The target is a pyridoxamine 5'-phosphate oxidase N-terminal domain-containing protein from Eubacteriales.

Target sequence: MEIRNSYEKAIQLINSSNTLALSAIDEYGYPKIYAMEKVVSEDLNKIIFITKRDSNKVRLLNINNKCCVELHTEDDSVCLKGNIEIQEDDETKRKILPSQYVERLERSGMQRYCVLIFTTITVDLYIDGEFDHT

Starting minibinder: MKRYIVIVVLRDRKTGEIVAGVRKEVDDLDDLDNYSYDSSLAGLLDLKNPNSIGRVFADPEKKYVVEVYVKELES

This is the structural model for those sequences.
Amino acid sequence: MEIRNSYEKAIQLINSSNTLALSAIDEYGYPKIYAMEKVVSEDLNKIIFITKRDSNKVRLLNINNKCCVELHTEDDSVCLKGNIEIQEDDETKRKILPSQYVERLERSGMQRYCVLIFTTITVDLYIDGEFDHT
Amino acid sequence: MKRYIVIVVLRDRKTGEIVAGVRKEVDDLDDLDNYSYDSSLAGLLDLKNPNSIGRVFADPEKKYVVEVYVKELES
């Protein structure tokens, strides 16, 4: 399957940013938006985040794992709709995370953090003035 | 010294006016887990060249957009 130019640009935008927005569904059915530190992304298909286990976003995602991940520049946007899987097991977290993140979390206390695995279901792009949906 | 400046604003989609917001300097992005839109508007949008911006509609009628602006500070 040929990769579109907009899809390739979207991958580059995601790869270039250390932070992404994550929208979770709150108790009232409204979106709540969080700034998230991105650990790694696999194209537009999967994104790994870390966050504190006792955070409100983790509480909300345990109730409803549907979420949206977005990056918006002045002219372009990448919006990913998908689901979160929450990984709390220390050995699983060590296997998932790059070594520099494992080292960081070991120093801070591995059990204080969750790994969030975001898996994309749909992609909505606005790049170079054109909408694209998959 | 803090690692991030984060601004979260509620913007009227039609007029473009900011109607509520919060600005915080944090070491950990998780510190914004408990923020409220009812925080002071003082100093909003004094942020230059944010590293990322996120936008979502804040209500079922899509009258408002929630925007998050993140600037990573050099430590």

All structures and binding outcomes here are computed predictions, not measurements.

Predicted binding with serine in place of Ile53 and glycine in place of Val56, both in the binder's third strand, worsens. Neither this candidate nor the starting design can be placed reliably on the target, so contacts cannot explain the decline. The starting design remains the incumbent, the best so far and the basis for the next candidate.

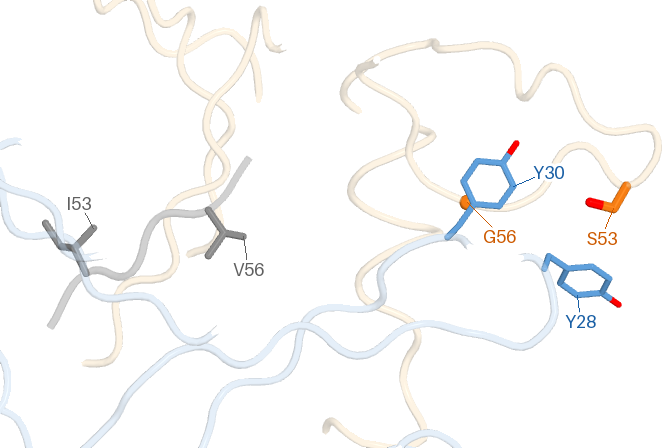
Serine in place of Ile53 and glycine in place of Val56 are overlaid near target Tyr28 and Tyr30, with old side chains gray, new ones orange and target residues blue. These views use one predicted model apiece and draw its polar contacts as dashes; a bond that most other predictions lack is treated as absent in the text.

When isoleucine in place of Arg3 and leucine in place of Val56 are introduced into the incumbent, modelled binding declines. These mutations make the first and third strands more hydrophobic, but the binder's placement stays uncertain, leaving no contacts to interpret.

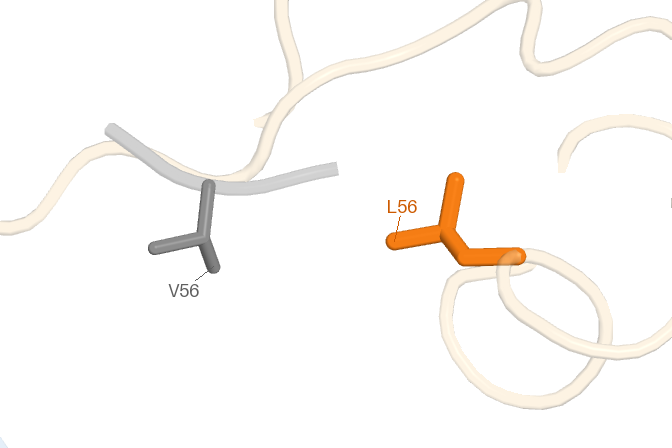
Leucine in place of Val56 is shown in overlay, with no target residue close enough to draw.

The next candidate has leucine in place of Ser52, and the predicted outcome is an improvement. The binder now takes a defined position, with this third-strand leucine against target His72. A larger nonpolar side chain plausibly covers the histidine ring better than serine can. This candidate becomes the incumbent.

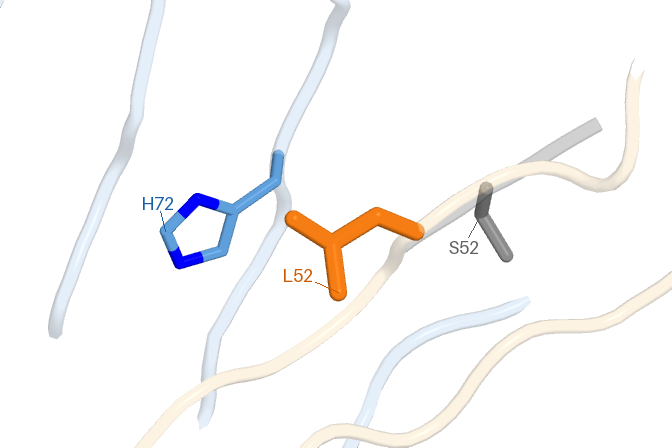
Leucine in place of Ser52 is overlaid beside target His72.

Expected binding strength with isoleucine in place of Asp33 and valine in place of Ile53 is far lower than the incumbent's. Binder Asp33, in a loop, had hydrogen-bonded to the backbone of target Asn56 and Lys57 and formed a salt bridge with that lysine. Binder Ile53 had rested on target Leu20, Ala21 and Ala35. Isoleucine cannot supply those polar bonds and valine has less reach, so either could explain why the candidate has no reliable placement.

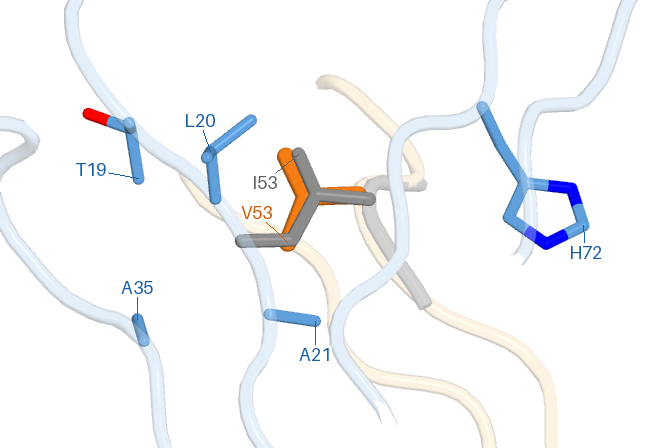
Valine in place of Ile53 is overlaid near target Thr19, Leu20, Ala21, Ala35 and His72.

Computed binding with leucine in place of Asp31 and lysine in place of Arg55 worsens. In the incumbent, loop residue Asp31 pairs with target Lys52, and the backbone of Arg55 hydrogen-bonds to target Glu70. The candidate's position is unresolved. Lysine preserves both charge and backbone, making the lost aspartate the likelier cause.

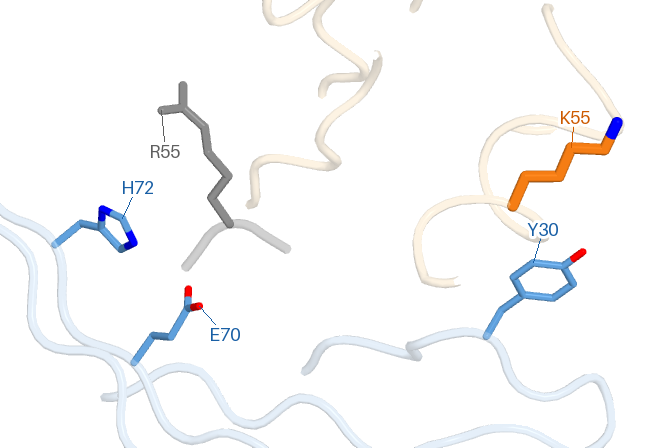
Lysine in place of Arg55 is overlaid near target Tyr30, Glu70 and His72.

When glycine in place of Lys62 and leucine in place of Val68 enter the incumbent, predicted binding improves greatly. Loop position 62 makes no lasting target contact either way. In the fourth strand, valine had reached only target Ile33, whereas leucine also meets Ala21 and Ala35. Elsewhere, binder Asn34 gains contact with target Asn56, and binder Ile53 leaves target Ala35. Fuller coverage of the hydrophobic patch is a plausible reason, though neither mutation is tested alone. Both are carried forward.

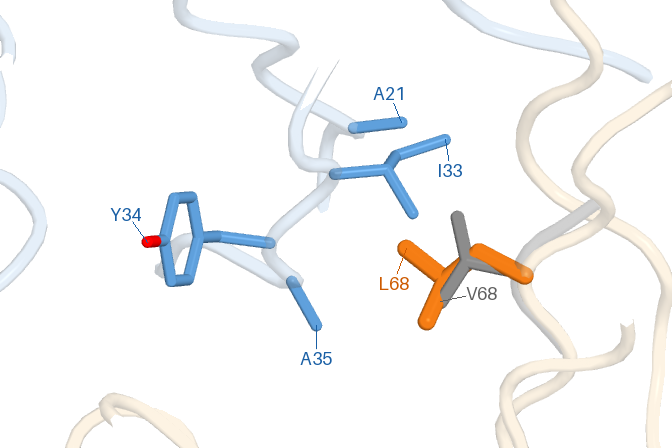
Leucine in place of Val68 is shown with target Ala21, Ile33, Tyr34 and Ala35.

The binder next receives glycine in place of Asp30 and asparagine in place of Asp59, and the computed outcome is a decline. Binder Asp30 had hydrogen-bonded to target Thr51 and the Lys52 backbone and paired with target Lys57; glycine offers only a backbone hydrogen bond to Lys57. Binder position 59 grazes target Tyr30 either way, so of these loop mutations, the one at 30 probably costs more.

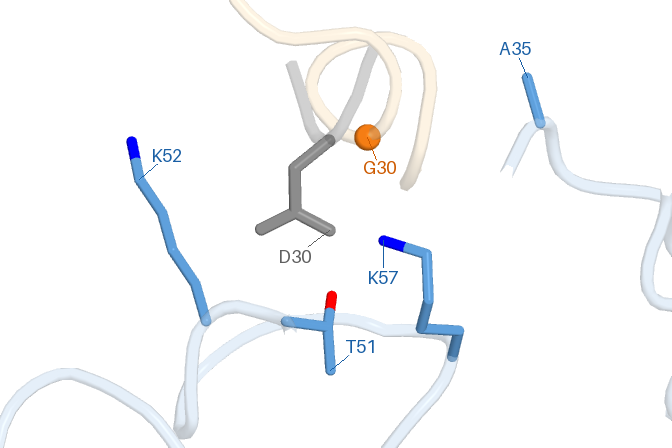
Glycine in place of Asp30 is shown with target Ala35, Thr51, Lys52 and Lys57.

Modelled binding strength with lysine in place of Leu52 and serine in place of Phe57 is lower than the incumbent's. Before and after, these positions only brush target His72 and Pro31, respectively, and binder Ile53 even gains contact with target Leu20. The third strand loses hydrophobic side chains, but the contacts do not explain the decline.

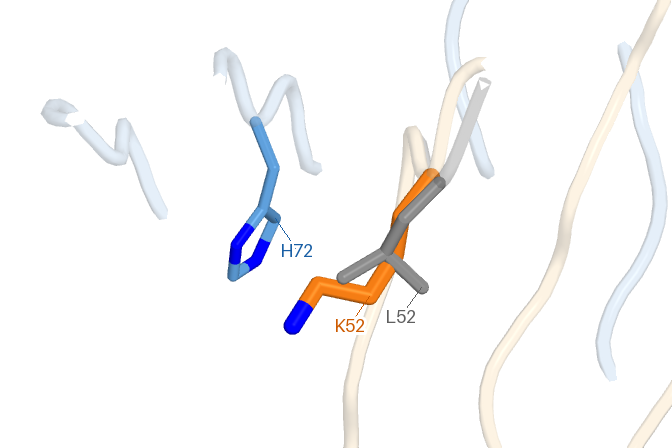
Lysine in place of Leu52 is shown beside target His72.

Predicted binding with aspartate in place of Ser40 and asparagine in place of Gly43 worsens sharply. Neither loop position holds a steady contact in either design, and binder Arg55 gains packing against target His72. The contacts leave this loss unexplained, although replacing glycine can restrict a loop's shape.

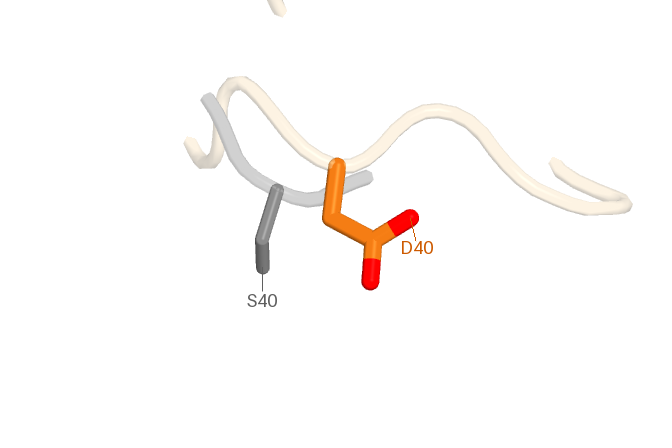
Aspartate in place of Ser40 is shown, with no target residue close enough to draw.

When threonine in place of Asp33 and tryptophan in place of Leu68 are introduced, expected binding declines steeply. The binder no longer settles in a dependable position. Threonine lacks the charge that paired with target Lys57, and tryptophan may be too large for leucine's place over target Ala21, Ile33 and Ala35.

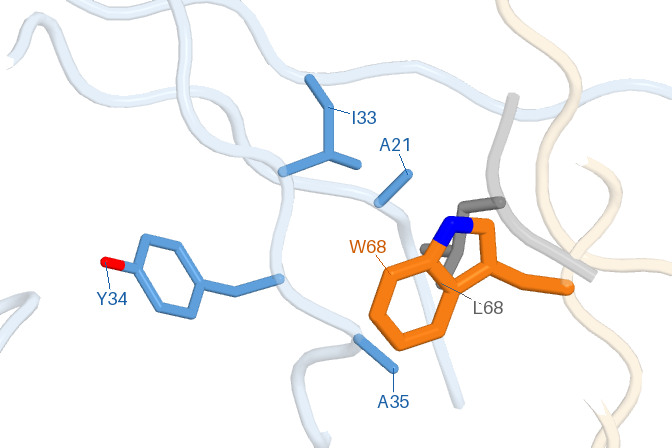
Tryptophan in place of Leu68 is shown with target Ala21, Ile33, Tyr34 and Ala35.

Another candidate has glutamine in place of Tyr35 and asparagine in place of Val56, and the predicted outcome is a large decline. Binder Tyr35, in a loop, had lain against target Lys32 and Tyr34 and hydrogen-bonded to Lys32 and Ile33, while binder Val56 had touched target Pro31. No reliable placement remains, perhaps because polar amides substitute poorly for these packing surfaces.

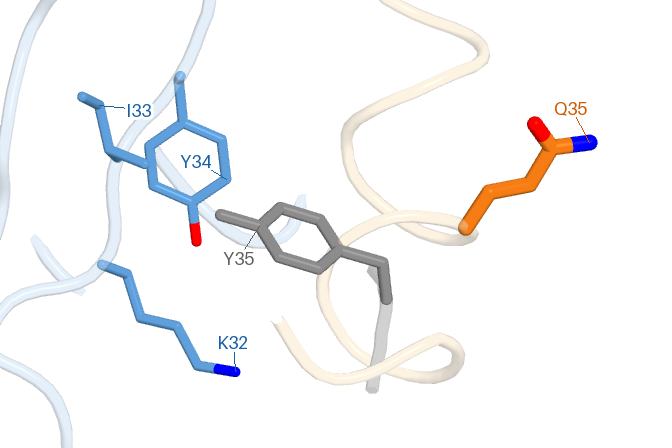
Glutamine in place of Tyr35 is shown with target Lys32, Ile33 and Tyr34.

Computed binding strength with isoleucine in place of Val8 and glutamine in place of Val66 is higher than the incumbent's. These positions, in the first and fourth strands, keep their packing against target Ile33, and glutamine adds a hydrogen bond to the backbone of target Pro31. Binder Ile53 also gains target Thr19 and Leu20, and binder Val56 gains target Ile33. The longer side chains may together seat the sheet more snugly. Both join the incumbent.

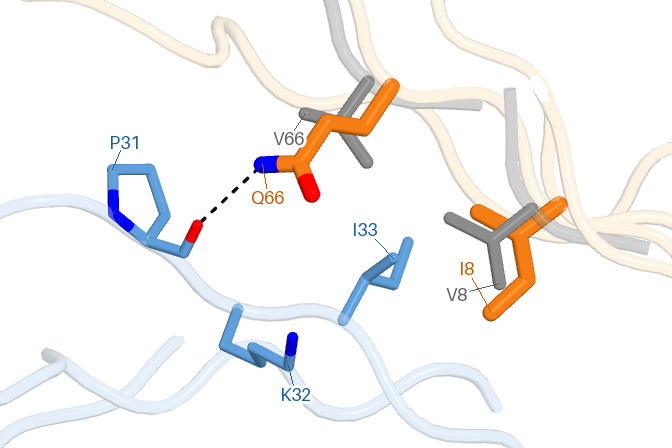
Isoleucine in place of Val8 and glutamine in place of Val66 are shown with target Pro31, Lys32 and Ile33.

Modelled binding with methionine in place of Gln66 and aspartate in place of Leu68 worsens greatly, and the binder's position becomes uncertain. Methionine's side chain cannot donate the hydrogen bond to target Pro31. Aspartate would put a charge against nonpolar target Ala21, Ile33 and Ala35, where shedding its water is probably costly.

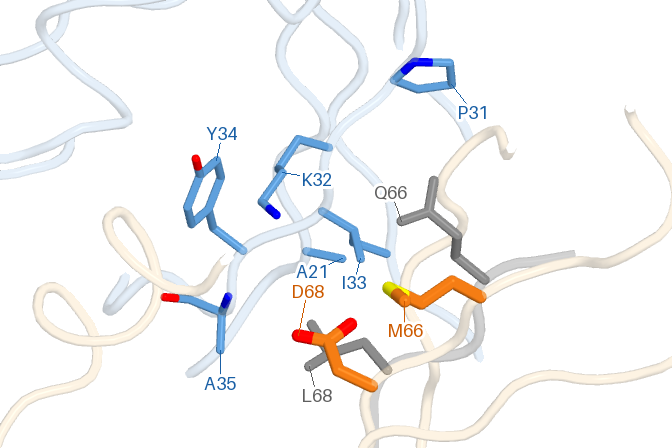
Methionine in place of Gln66 and aspartate in place of Leu68 are overlaid near target Ala21, Pro31, Ile33 and Ala35.

When phenylalanine is introduced in place of both Asn34 and Leu68, predicted binding falls steeply. No trustworthy placement emerges. Binder Asn34, in a loop, had only skimmed target Asn56, whereas binder Leu68 had covered the hydrophobic patch. A rigid ring may fit that patch poorly, consistent with the tryptophan candidate, though the loop mutation could also contribute.

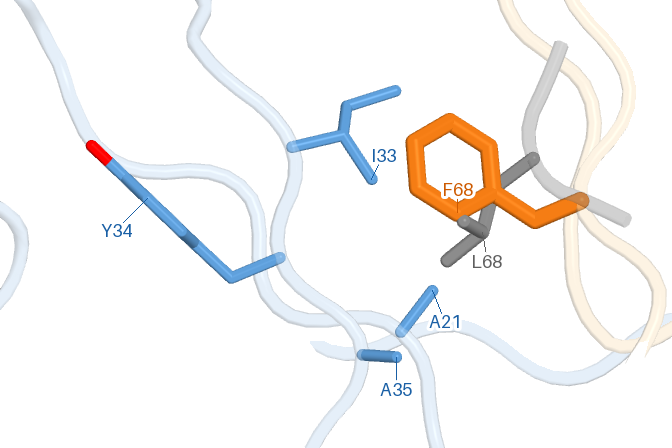
Phenylalanine in place of Leu68 is shown with target Ala21, Ile33, Tyr34 and Ala35.

The binder is given valine in place of Ile8 and tryptophan in place of Gln66, and the computed outcome is a large decline. Tryptophan retains the hydrogen bond to target Pro31 and the packing on Ile33, but valine scarcely reaches Ile33, and binder Tyr35 loses its backbone bond to target Lys32. Keeping the Pro31 bond is apparently not enough when neighbouring contacts loosen.

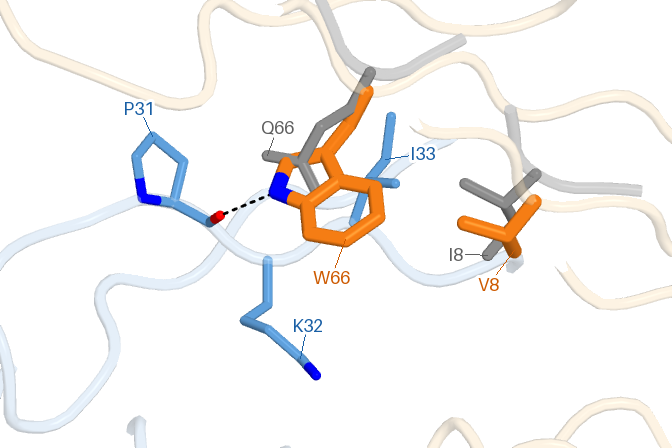
Valine in place of Ile8 and tryptophan in place of Gln66 are shown with target Pro31, Lys32 and Ile33.

Expected binding strength with threonine in place of Asp30 and histidine in place of Leu52 is far below the incumbent's. Threonine rests against target Ile50, Thr51 and Tyr113 without aspartate's hydrogen bonds or salt bridge, while histidine meets target His72 more fully than leucine did. Binder Asp28 gains a salt bridge with target Arg104 but approaches the like-charged target Glu37. The new contacts seemingly fail to replace the lost polar ones.

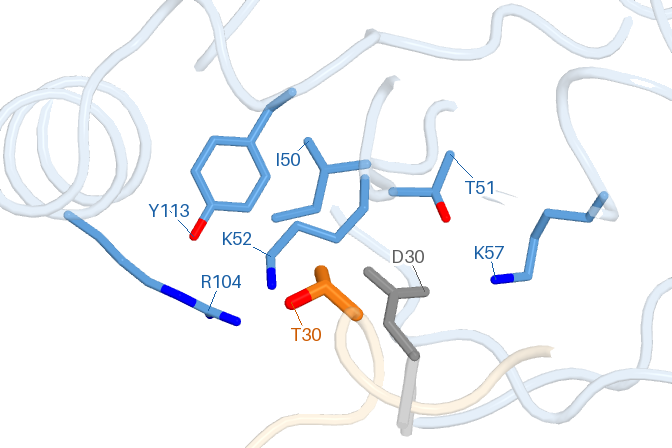
Threonine in place of Asp30 is shown with target Ile50, Thr51, Lys52, Lys57, Arg104 and Tyr113.

Predicted binding with leucine in place of Tyr35 and isoleucine in place of Gln66 worsens sharply. Leucine makes no lasting contact, and isoleucine only grazes target Ile33. Binder Ile8 loses target Ile33, binder Asp33 its salt bridge, and binder Ile53 its backbone bond with target His72. Despite a new hydrogen bond from binder Glu72 to target Asn18, removing these hydrogen-bonding side chains appears to loosen much of the interface.

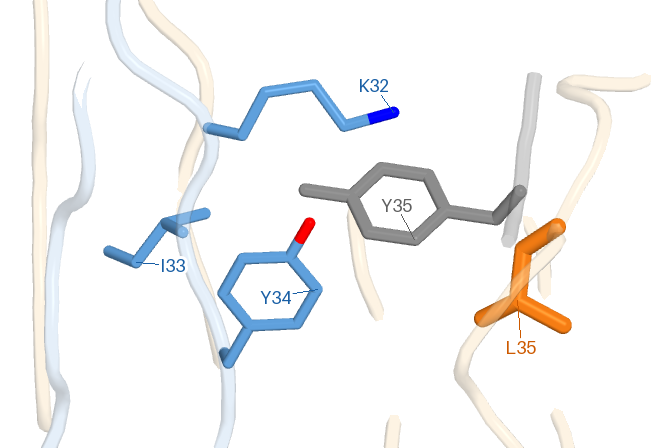
Leucine in place of Tyr35 is shown with target Lys32, Ile33 and Tyr34.

When glutamine in place of Tyr35 is introduced alone, modelled binding declines greatly. Glutamine merely brushes target Lys32, Ile33 and Tyr34, while binder Ile8 loses target Ile33 and binder Gln66 its bond to target Pro31. Binder Leu68 gains target Tyr34, and binder Arg3 pairs with target Glu37 while nearing the like-charged Arg104. This isolates the tyrosine's importance and suggests that it steadies other contacts too.

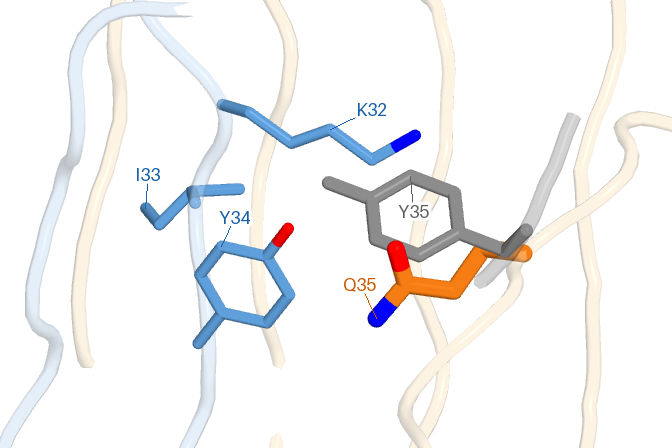
Glutamine in place of Tyr35 is shown beside target Lys32, Ile33 and Tyr34.

The best design overall, predicted to bind far better than the start, has isoleucine in place of Val8, leucine in place of Ser52, glycine in place of Lys62, glutamine in place of Val66 and leucine in place of Val68.

Final sequence: MKRYIVIIVLRDRKTGEIVAGVRKEVDDLDDLDNYSYDSSLAGLLDLKNPNLIGRVFADPEGKYVQELYVKELES

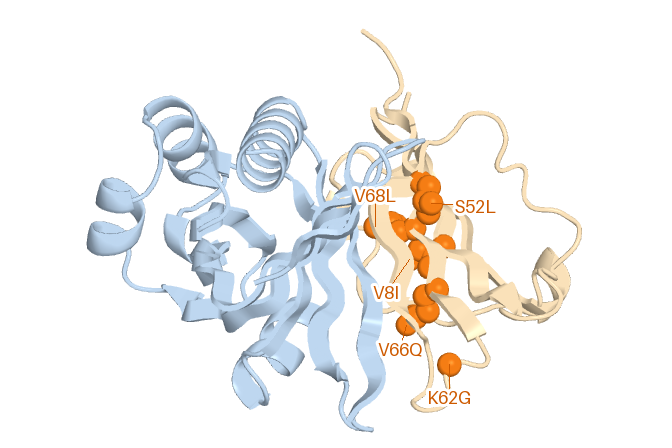
The whole final complex shows the target in pale blue and the binder in pale orange, with side chains that differ from the start as orange spheres.

The predictions favor a binder that covers the target's strands around Ala21, Ile33 and Ala35 with aliphatic side chains, here binder Ile8, Ile53, Val56 and Leu68. Binder Leu29 extends that packing across target Ala35, Met36 and Glu37, and binder Pro60 meets target Tyr30. Leucine is preferred to serine at binder position 52, although its contact with target His72 ends up light.

Around this patch, the predictions favor hydrogen bonds and matched charges. Binder Tyr35, the most directly supported, and Gln66 bond to the target's backbone, while the backbones of binder Ile53 and Arg55 bond to target His72 and Glu70. Aspartates at binder positions 30, 31 and 33 complement target Lys52 and Lys57.

The changes to avoid in the binder are replacing Tyr35, neutralizing those aspartates, putting an aromatic or acidic residue at 68, and trading Gln66 for a hydrophobic one. Most of these lessons rest on paired mutations and remain inferences, and the loss at binder Ser40 and Gly43 warns that even positions without steady contacts can matter to predicted binding.